# Designing a minibinder against a Burkholderia sce7725 family protein

An arginine sits on a helix of this target, offering a positive tip and a long, partly nonpolar stem, near an exposed strand edge. The target is an sce7725 family protein from Burkholderia pseudomallei, possibly just one domain of it, and the binder is an 83-residue miniprotein.

Target sequence: MYYPYLYARRGEVLAFRDVVNQLKADGTVIPVLEPVSSNISSLRLALDAAKKAAQPAYVVINPFLGKFKDVDDATKAWMIDAVSIVKSNPFVRPTFIAGQNETLPQLRAFVKAWGGREAGVTCPLR

Starting binder: DDHTMHVTITSEDAKSLEKLLEAVESGNSEKAKKGMRRFVKYAKRNNRLDLALFLFLILVSDQKSLEDRIEVVLNFLSFMKED

Predicted structure:
């Protein structure tokens, strides 16, 4: 099983959308998407295409890079939308990224919220 | 260079993680030690040593002192050698 790691920028998520049926045919490739922009539109389009193709994808739901260094109305709205997407799309596998302050309490909250379904964890190695 | 470690989690893994994290967050060092021992045993039996390594790295990083980091390392190595 191969887990290509991508930042979820517009270009990368639209490229994923465009090749999603080819990934499904292989069956051995499941991408991991880390959001860095609070724009959810391209991500929704890509994940809707993945749902239609029955293609799983891991999506980080506690991002902290790029725009997510800020806690503002845009990043809060993105978080609400991401939860909605995970709940409505069974092919989205919620993913926790480690390395922020309070990682253990955040991991516990993640496991409580999402442990009943396919999920993932990721961390930078130093 | 920074590299990313990605580990998949099943619902069975999540049940074992919840028990470990509850033990670790209790503030009781003996409960945390027993929880980690139990989790390493689960990981060995289920071929989930990737998940055990992920949690070990997080637990070591969470320690405030060198002495506590060394204790986490020695306990993890000891539990890995059991059975």
């Amino acid at each position: 099983m191969y887990y290509p790691y991508l930042y979820a920028r517009r270009g990368e998520v639209l490229a994923f959308r465009d090749v999603v049926n080819q990934l499904k045919a292989d069956g051995t490739v499941i991408p991991v998407l880390e959001p860095v922009s609070s724009n959810i539109s391209s991500l929704r389009l890509a994940l809707d295409a993945a749902k239609k193709a029955a293609q799983p994808a891991y999506v980080v739901i506690n991002p902290f890079l790029g725009k997510f260094k800020d806690v503002d109305d845009a990043t809060k709205a993105w978080m609400i939308d991401a939860v909605s997407i995970v709940k409505s799309n069974p092919f989205v596998r919620p993913t926790f990224i480690a390395g922020q302050n309070e990682t253990l309490p955040q991991l516990r909250a993640f496991v409580k919220a999402w442990g009943g379904r396919e999920a993932g964890v990721t961390c930078p190695l130093r | 260079d920074d590299h990313t470690m990605h580990v998949t989690i099943t619902s069975e893994d999540a049940k074992s993680l919840e028990k470990l994290l509850e033990a670790v967050e209790s503030g009781n060092s003996e409960k945390a030690k027993k929880g980690m021992r139990r989790f390493v045993k689960y990981a060995k039996r289920n071929n989930r040593l990737d998940l055990a390594l992920f949690l070990f790295l997080i637990l070591v990083s969470d320690q405030k002192s060198l002495e506590d980091r060394i204790e986490v390392v020695l306990n993890f190595l000891s539990f890995m050698k059991e059975d």

All structures and outcomes here are computed, with each effect resting on how a predicted interface is rated, and nothing is measured. Mutations always belong to the binder. Each round modifies the running best and is compared with it.

## The helix face and the strand edge

E25, on the binder's first helix, touches target P105 and forms a salt bridge with R108. Is E25D predicted to help or hurt the interaction? Neither, really, so it is set aside. Aspartate loses P105 but keeps the bridge, suggesting that the extra reach matters little.

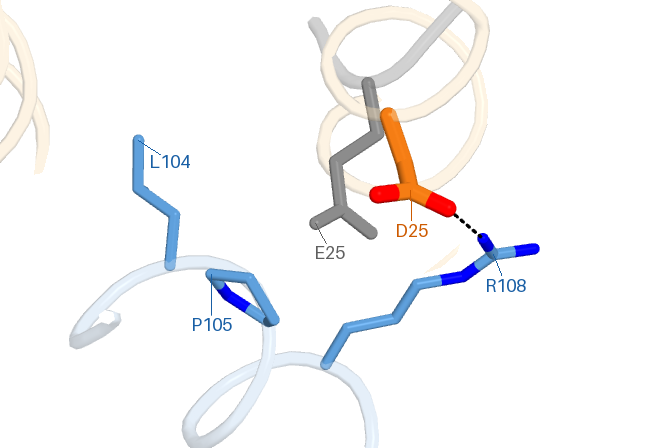
E25D beside target L104, P105 and R108, with the old side chain gray, the new one orange and the target's residues blue. In every panel, a dashed line is a polar contact in that particular model; only those that persist from model to model count as bonds in the text.

On the same helix, L21 rests against target L107 and R108. What is the expected effect of L21W on binding? It is much weaker, and leucine stays. Tryptophan also reaches target V111, but binder E22 loses R108 and E25 loses P105. The large ring probably crowds the helices.

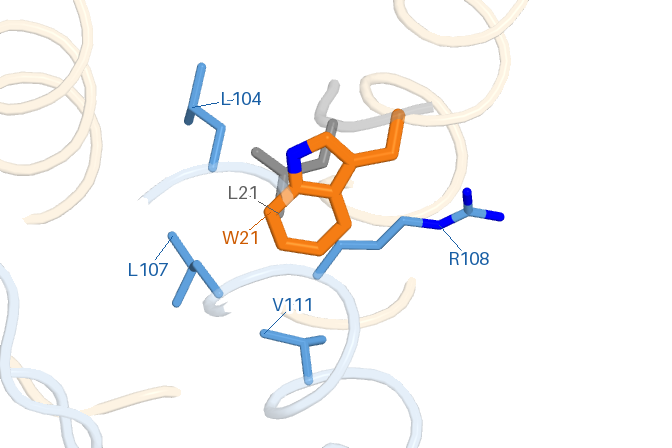
L21W with target L104, L107, R108 and V111.

Binder H3, just before the strand, leans on target L125 and shares a backbone hydrogen bond with it. Does H3N strengthen the predicted hold? No, it stays roughly where it was, and H3 remains. Asparagine keeps only the backbone bond, so the ring seems dispensable.

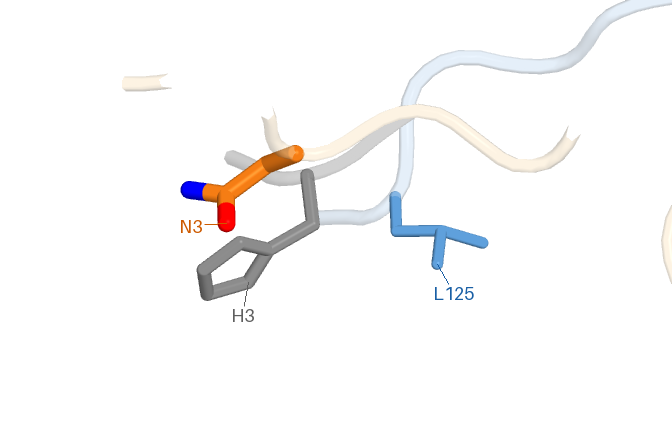
H3N next to target L125.

E18, on the first helix, bridges to target R108 and touches K112. Would E18I help or hurt in the model? It makes little difference and is not kept. Isoleucine meets target V111 and K112, while binder E22 picks up a bridge to R108, perhaps compensating for the lost charge.

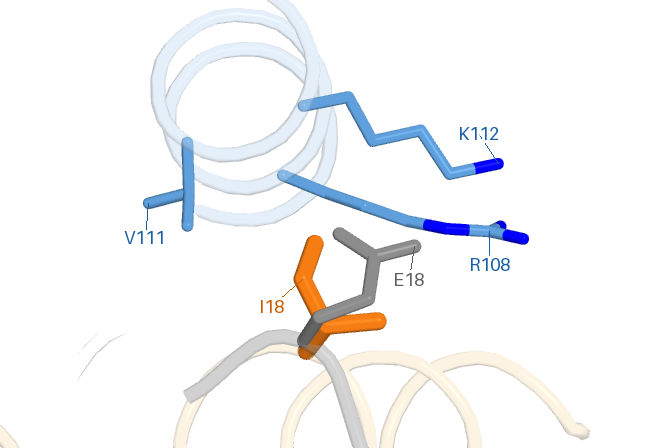
E18I among target R108, V111 and K112.

In the binder's strand, H6 contacts target Y3, V32, Y58 and G120 and hydrogen-bonds to the V121 backbone. Binder V7 touches V121 and pairs with its backbone. What should we expect from H6E/V7S? Predicted binding falls sharply, and the pair is dropped. Both new residues keep only backbone bonds to V121, and pairing with target C123 and L125 disappears. Losing nonpolar surface probably loosens the strand, though neither mutation can be blamed alone.

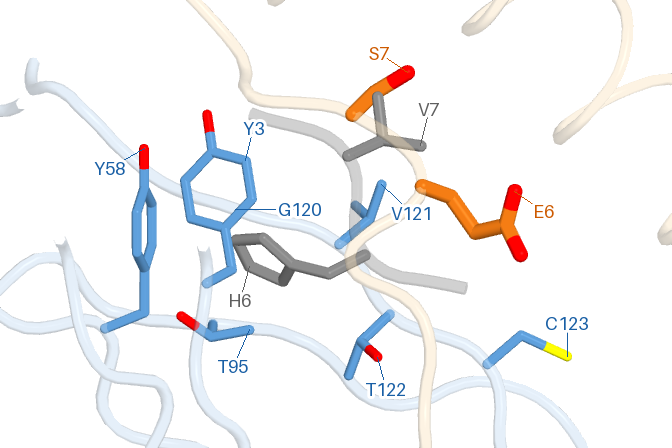
H6E/V7S with target Y3, Y58, T95 and G120 through C123.

The binder's strand residue M5 hydrogen-bonds to target T122 and C123 and touches L125, while L51, on its third helix, only grazes V121. Does M5V/L51T strengthen the modelled grip? No, it holds about level, and the running best stands. Valine preserves methionine's contacts, and threonine makes no lasting ones. The bonds at position 5 use the binder's backbone, which may explain the tolerance.

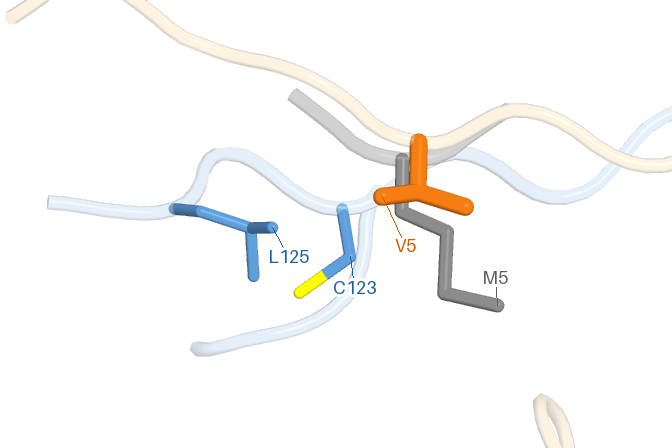
M5V beside target C123 and L125.

Back on the first helix, L21 lies against target L107 and R108. Is L21Y predicted to help or hurt? It hurts badly and is discarded. The model finds no reliable placement for this binder, so contacts cannot explain the result, though an oversized ring would fit the tryptophan outcome.

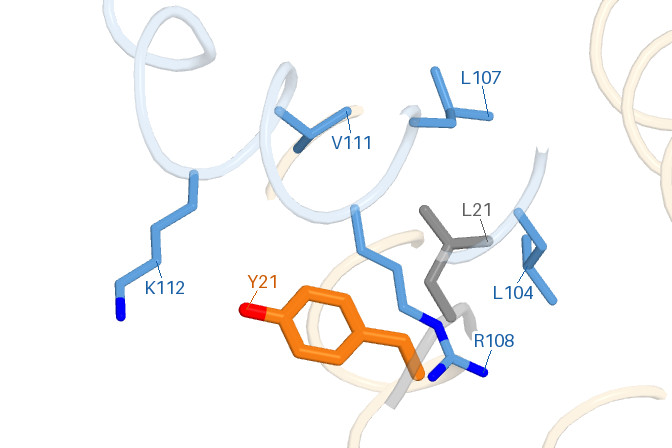
L21Y with target L104, L107, R108, V111 and K112.

## Along the first helix

S11 begins the binder's first helix and touches G116 in a target loop. What is S11P expected to do to binding? It enhances it and joins the running best. Proline contacts both G116 and R117. Often comfortable in a helix's first turn, it may steady the backbone while fitting close to the loop.

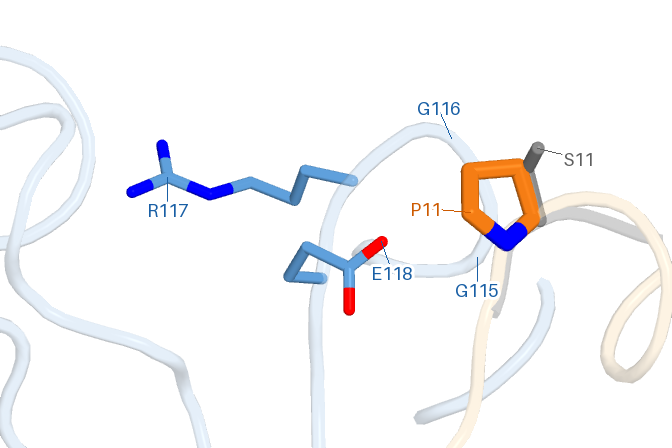
S11P against the target loop from G115 to E118.

Binder E22 lies against target R108. Does E22D strengthen the predicted hold? Yes, and it is carried forward. Aspartate forms salt bridges with both R108 and K112, and binder E18 gains contact with K112. The shorter side chain seems to place its charge better between the positive groups.

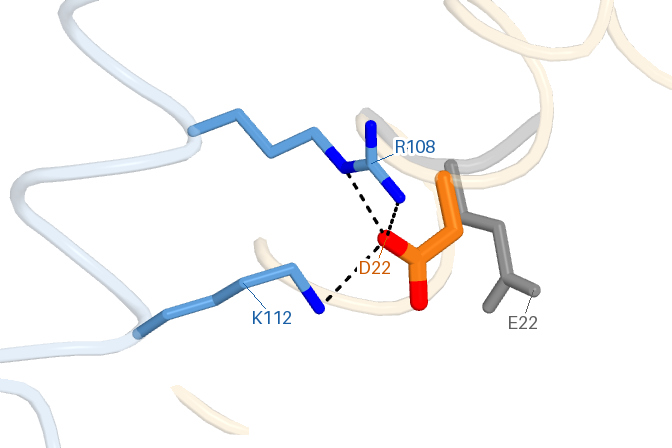
E22D with target R108 and K112.

Binder P11 now touches target G116 and R117. Would P11Y help or hurt the modelled interaction? It hurts, so proline remains. Tyrosine only skims G115 and G116 and loses R117. This loop apparently suits a compact, rigid neighbour better than a large ring.

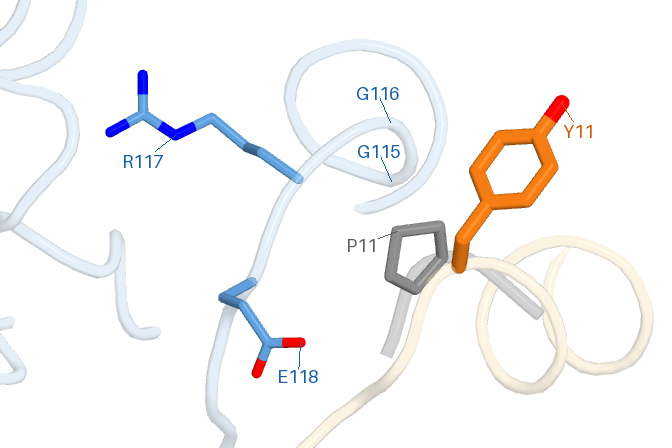
P11Y near target G115, G116, R117 and E118.

Binder L21 still contacts target L107 and R108. How should L21Q affect binding? The prediction is much weaker, and leucine stays. Glutamine touches R108 and hydrogen-bonds to the target's L104 backbone but gives up L107. Binder L17 also loses V111, while E18 and D22 lose contacts with K112. Taken with the two aromatic variants, this suggests the position needs both moderate size and nonpolar character.

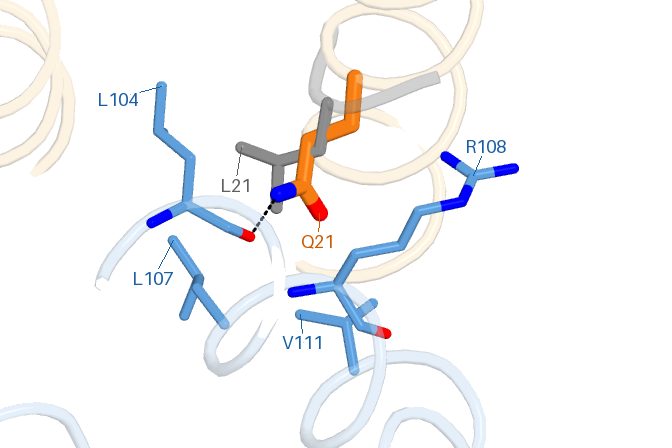
L21Q among target L104, L107, R108 and V111.

## The strand and its flanking helices

T4, in the binder's strand, touches target Y5, and A14, on the first helix, touches G115. Does T4M/A14S strengthen predicted binding? Yes, and both enter the running best. Methionine extends across target Y5, C123 and P124, while serine keeps G115. The added nonpolar contact is a plausible reason, but the mutations are not tested separately.

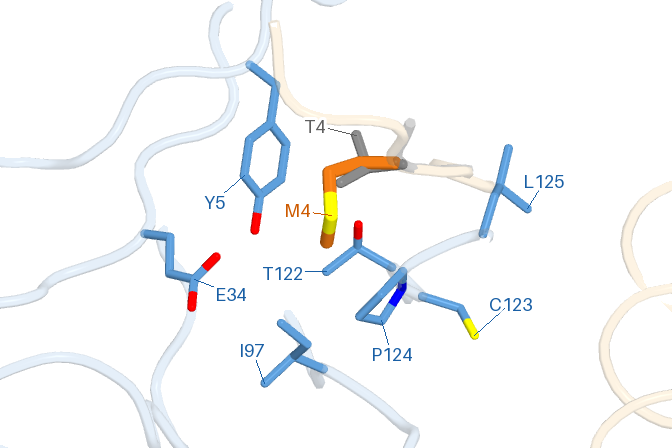
T4M with nearby target residues, including Y5, C123 and P124.

Binder L17 touches target V111, and binder I58, on the third helix, meets A98, T103 and L104. Is L17W/I58Y predicted to help or hurt? It hurts greatly, and neither is kept. Tryptophan adds target L107 and V121, and tyrosine adds L107 and hydrogen bonds to the E102 and T103 backbone. Yet binder L21 loses L107 and E18 loses K112. One or both rings may be displacing better-fitting neighbours.

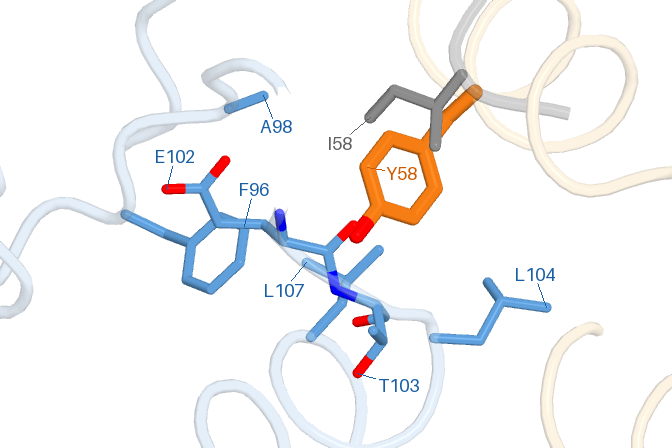
I58Y with target residues including A98, E102, T103, L104 and L107.

Binder M4 spans target Y5, C123 and P124, while binder S14 sits by G115. What is the expected effect of M4F/S14I? Binding is greatly diminished, so the pair is dropped. Phenylalanine loses C123. Isoleucine keeps G115, but binder E18 and D22 lose their bridges to K112. Bulk at position 14 may shift the helix, although the ring at position 4 could also be responsible.

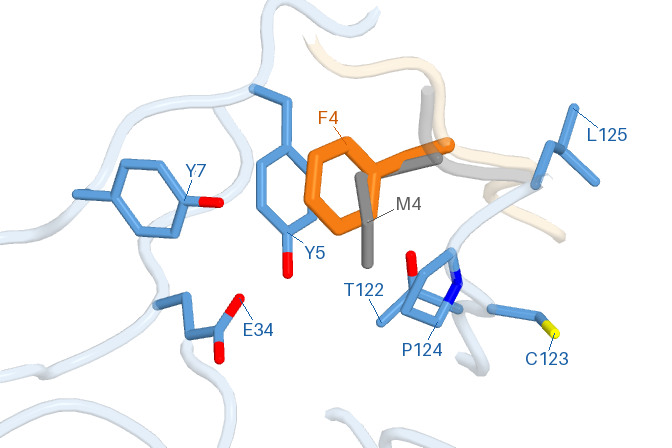
M4F with target residues including Y5, Y7, C123 and P124.

The binder's loop residue T10 brushes target E118, and F54, on the third helix, contacts A98, V121 and C123. Does T10F/F54Y strengthen the modelled hold? No, it becomes far weaker, and the running best is unchanged. F10 settles against E118. Y54 loses A98 and hydrogen-bonds to the target backbone from V121 to C123. Burying a hydroxyl beside the paired strands may cost more than those bonds repay, but its effect is not separated from that of T10F.

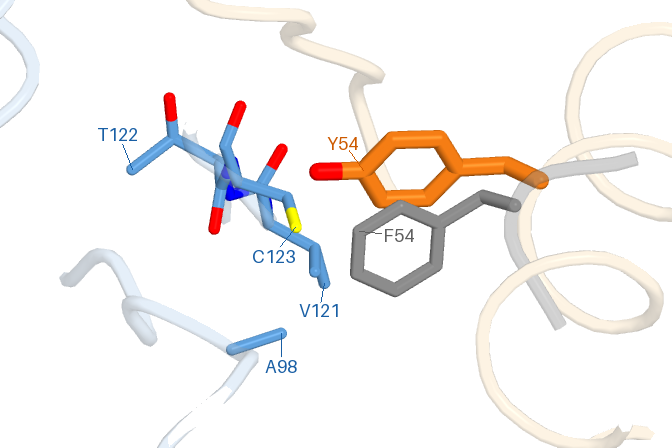
F54Y beside target A98, V121, T122 and C123.

## The middle of the strand and the third helix

Binder H6 touches target Y3, V32, Y58 and G120 and bonds to the V121 backbone. L55, on the binder's third helix, has only faint contact with L107. Would H6F/L55F help or hurt in the prediction? It helps, and both are carried forward. F6 gives up the hydrogen bond but keeps the other contacts and adds target T95. F55 covers target L104 and L107, and binder L21 gains V111. Both rings plausibly fill nonpolar space, though their separate contributions are unknown.

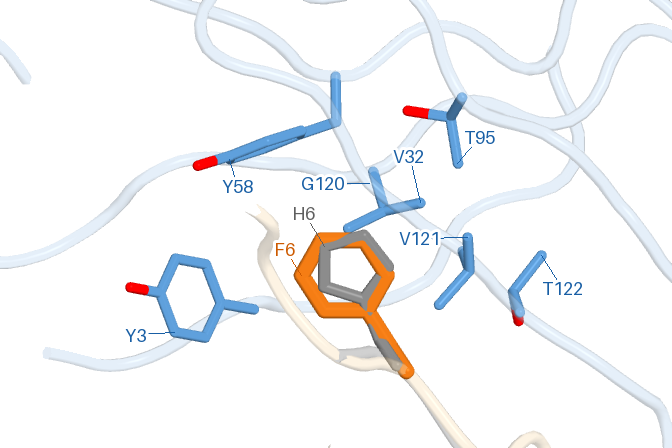
H6F with target residues including Y3, V32, Y58, T95 and G120.

Binder F6 now lies among target Y3, V32, Y58, T95 and G120. What do we expect F6Y to do to binding? It is predicted to diminish it, so phenylalanine stays. Tyrosine trades T95 for T122, and binder I9 loses G120. The added hydroxyl probably shifts the ring in a largely nonpolar hollow.

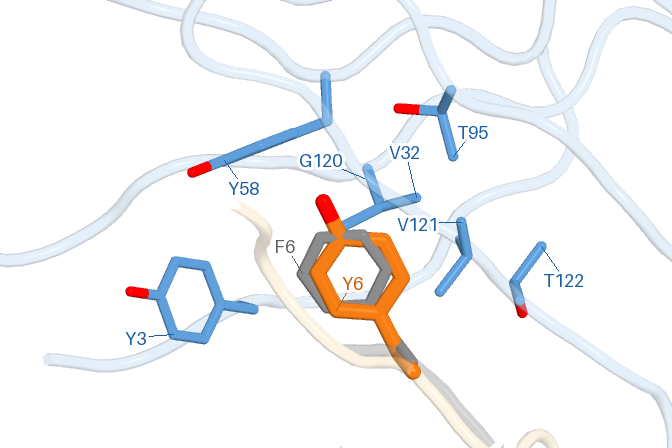
F6Y with target residues including Y3, V32, Y58, T95 and T122.

## The whole interface

The best design carries T4M, H6F, S11P, A14S, E22D and L55F. Its interface is confidently modelled, and its predicted binding is far better than the starting binder's.

Final binder: DDHMMFVTITPEDSKSLEKLLDAVESGNSEKAKKGMRRFVKYAKRNNRLDLALFFFLILVSDQKSLEDRIEVVLNFLSFMKED

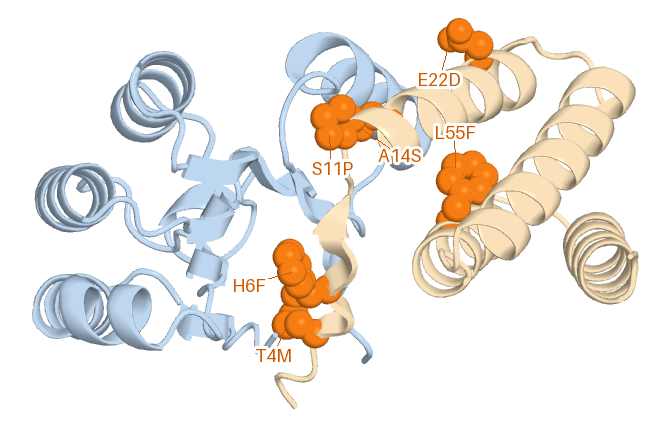
The final complex, with the target pale blue, the binder pale orange and the side chains that differ from the start shown as orange spheres.

The predictions favor a binder strand paired with the target's edge from A119 to L125, through backbone bonds at binder positions 3, 5, 7 and 9. Positions 3 and 5 tolerate the substitutions tried. Phenylalanine at 6 suits the hollow by target Y3, V32 and Y58 better than tyrosine, and the best design lays a flexible methionine at 4 across target Y5, C123 and P124.

On the binder's first helix, they favor proline at 11, probably a small residue at 14, leucine at 21 and aspartate at 22, which bridges target R108 and K112. Positions 18 and 25 are more forgiving. Binder L17, F54, F55 and I58 complete the nonpolar contact with target L104, L107, V111 and V121.

The clearest thing to avoid is an aromatic or polar replacement for binder L21. Paired mutations also caution against small or charged polar residues at 6 and 7 together, and against added bulk at 17 and 58, at 4 and 14, or at 10 and 54. In these models, new contacts tend not to pay when they disturb the existing fit.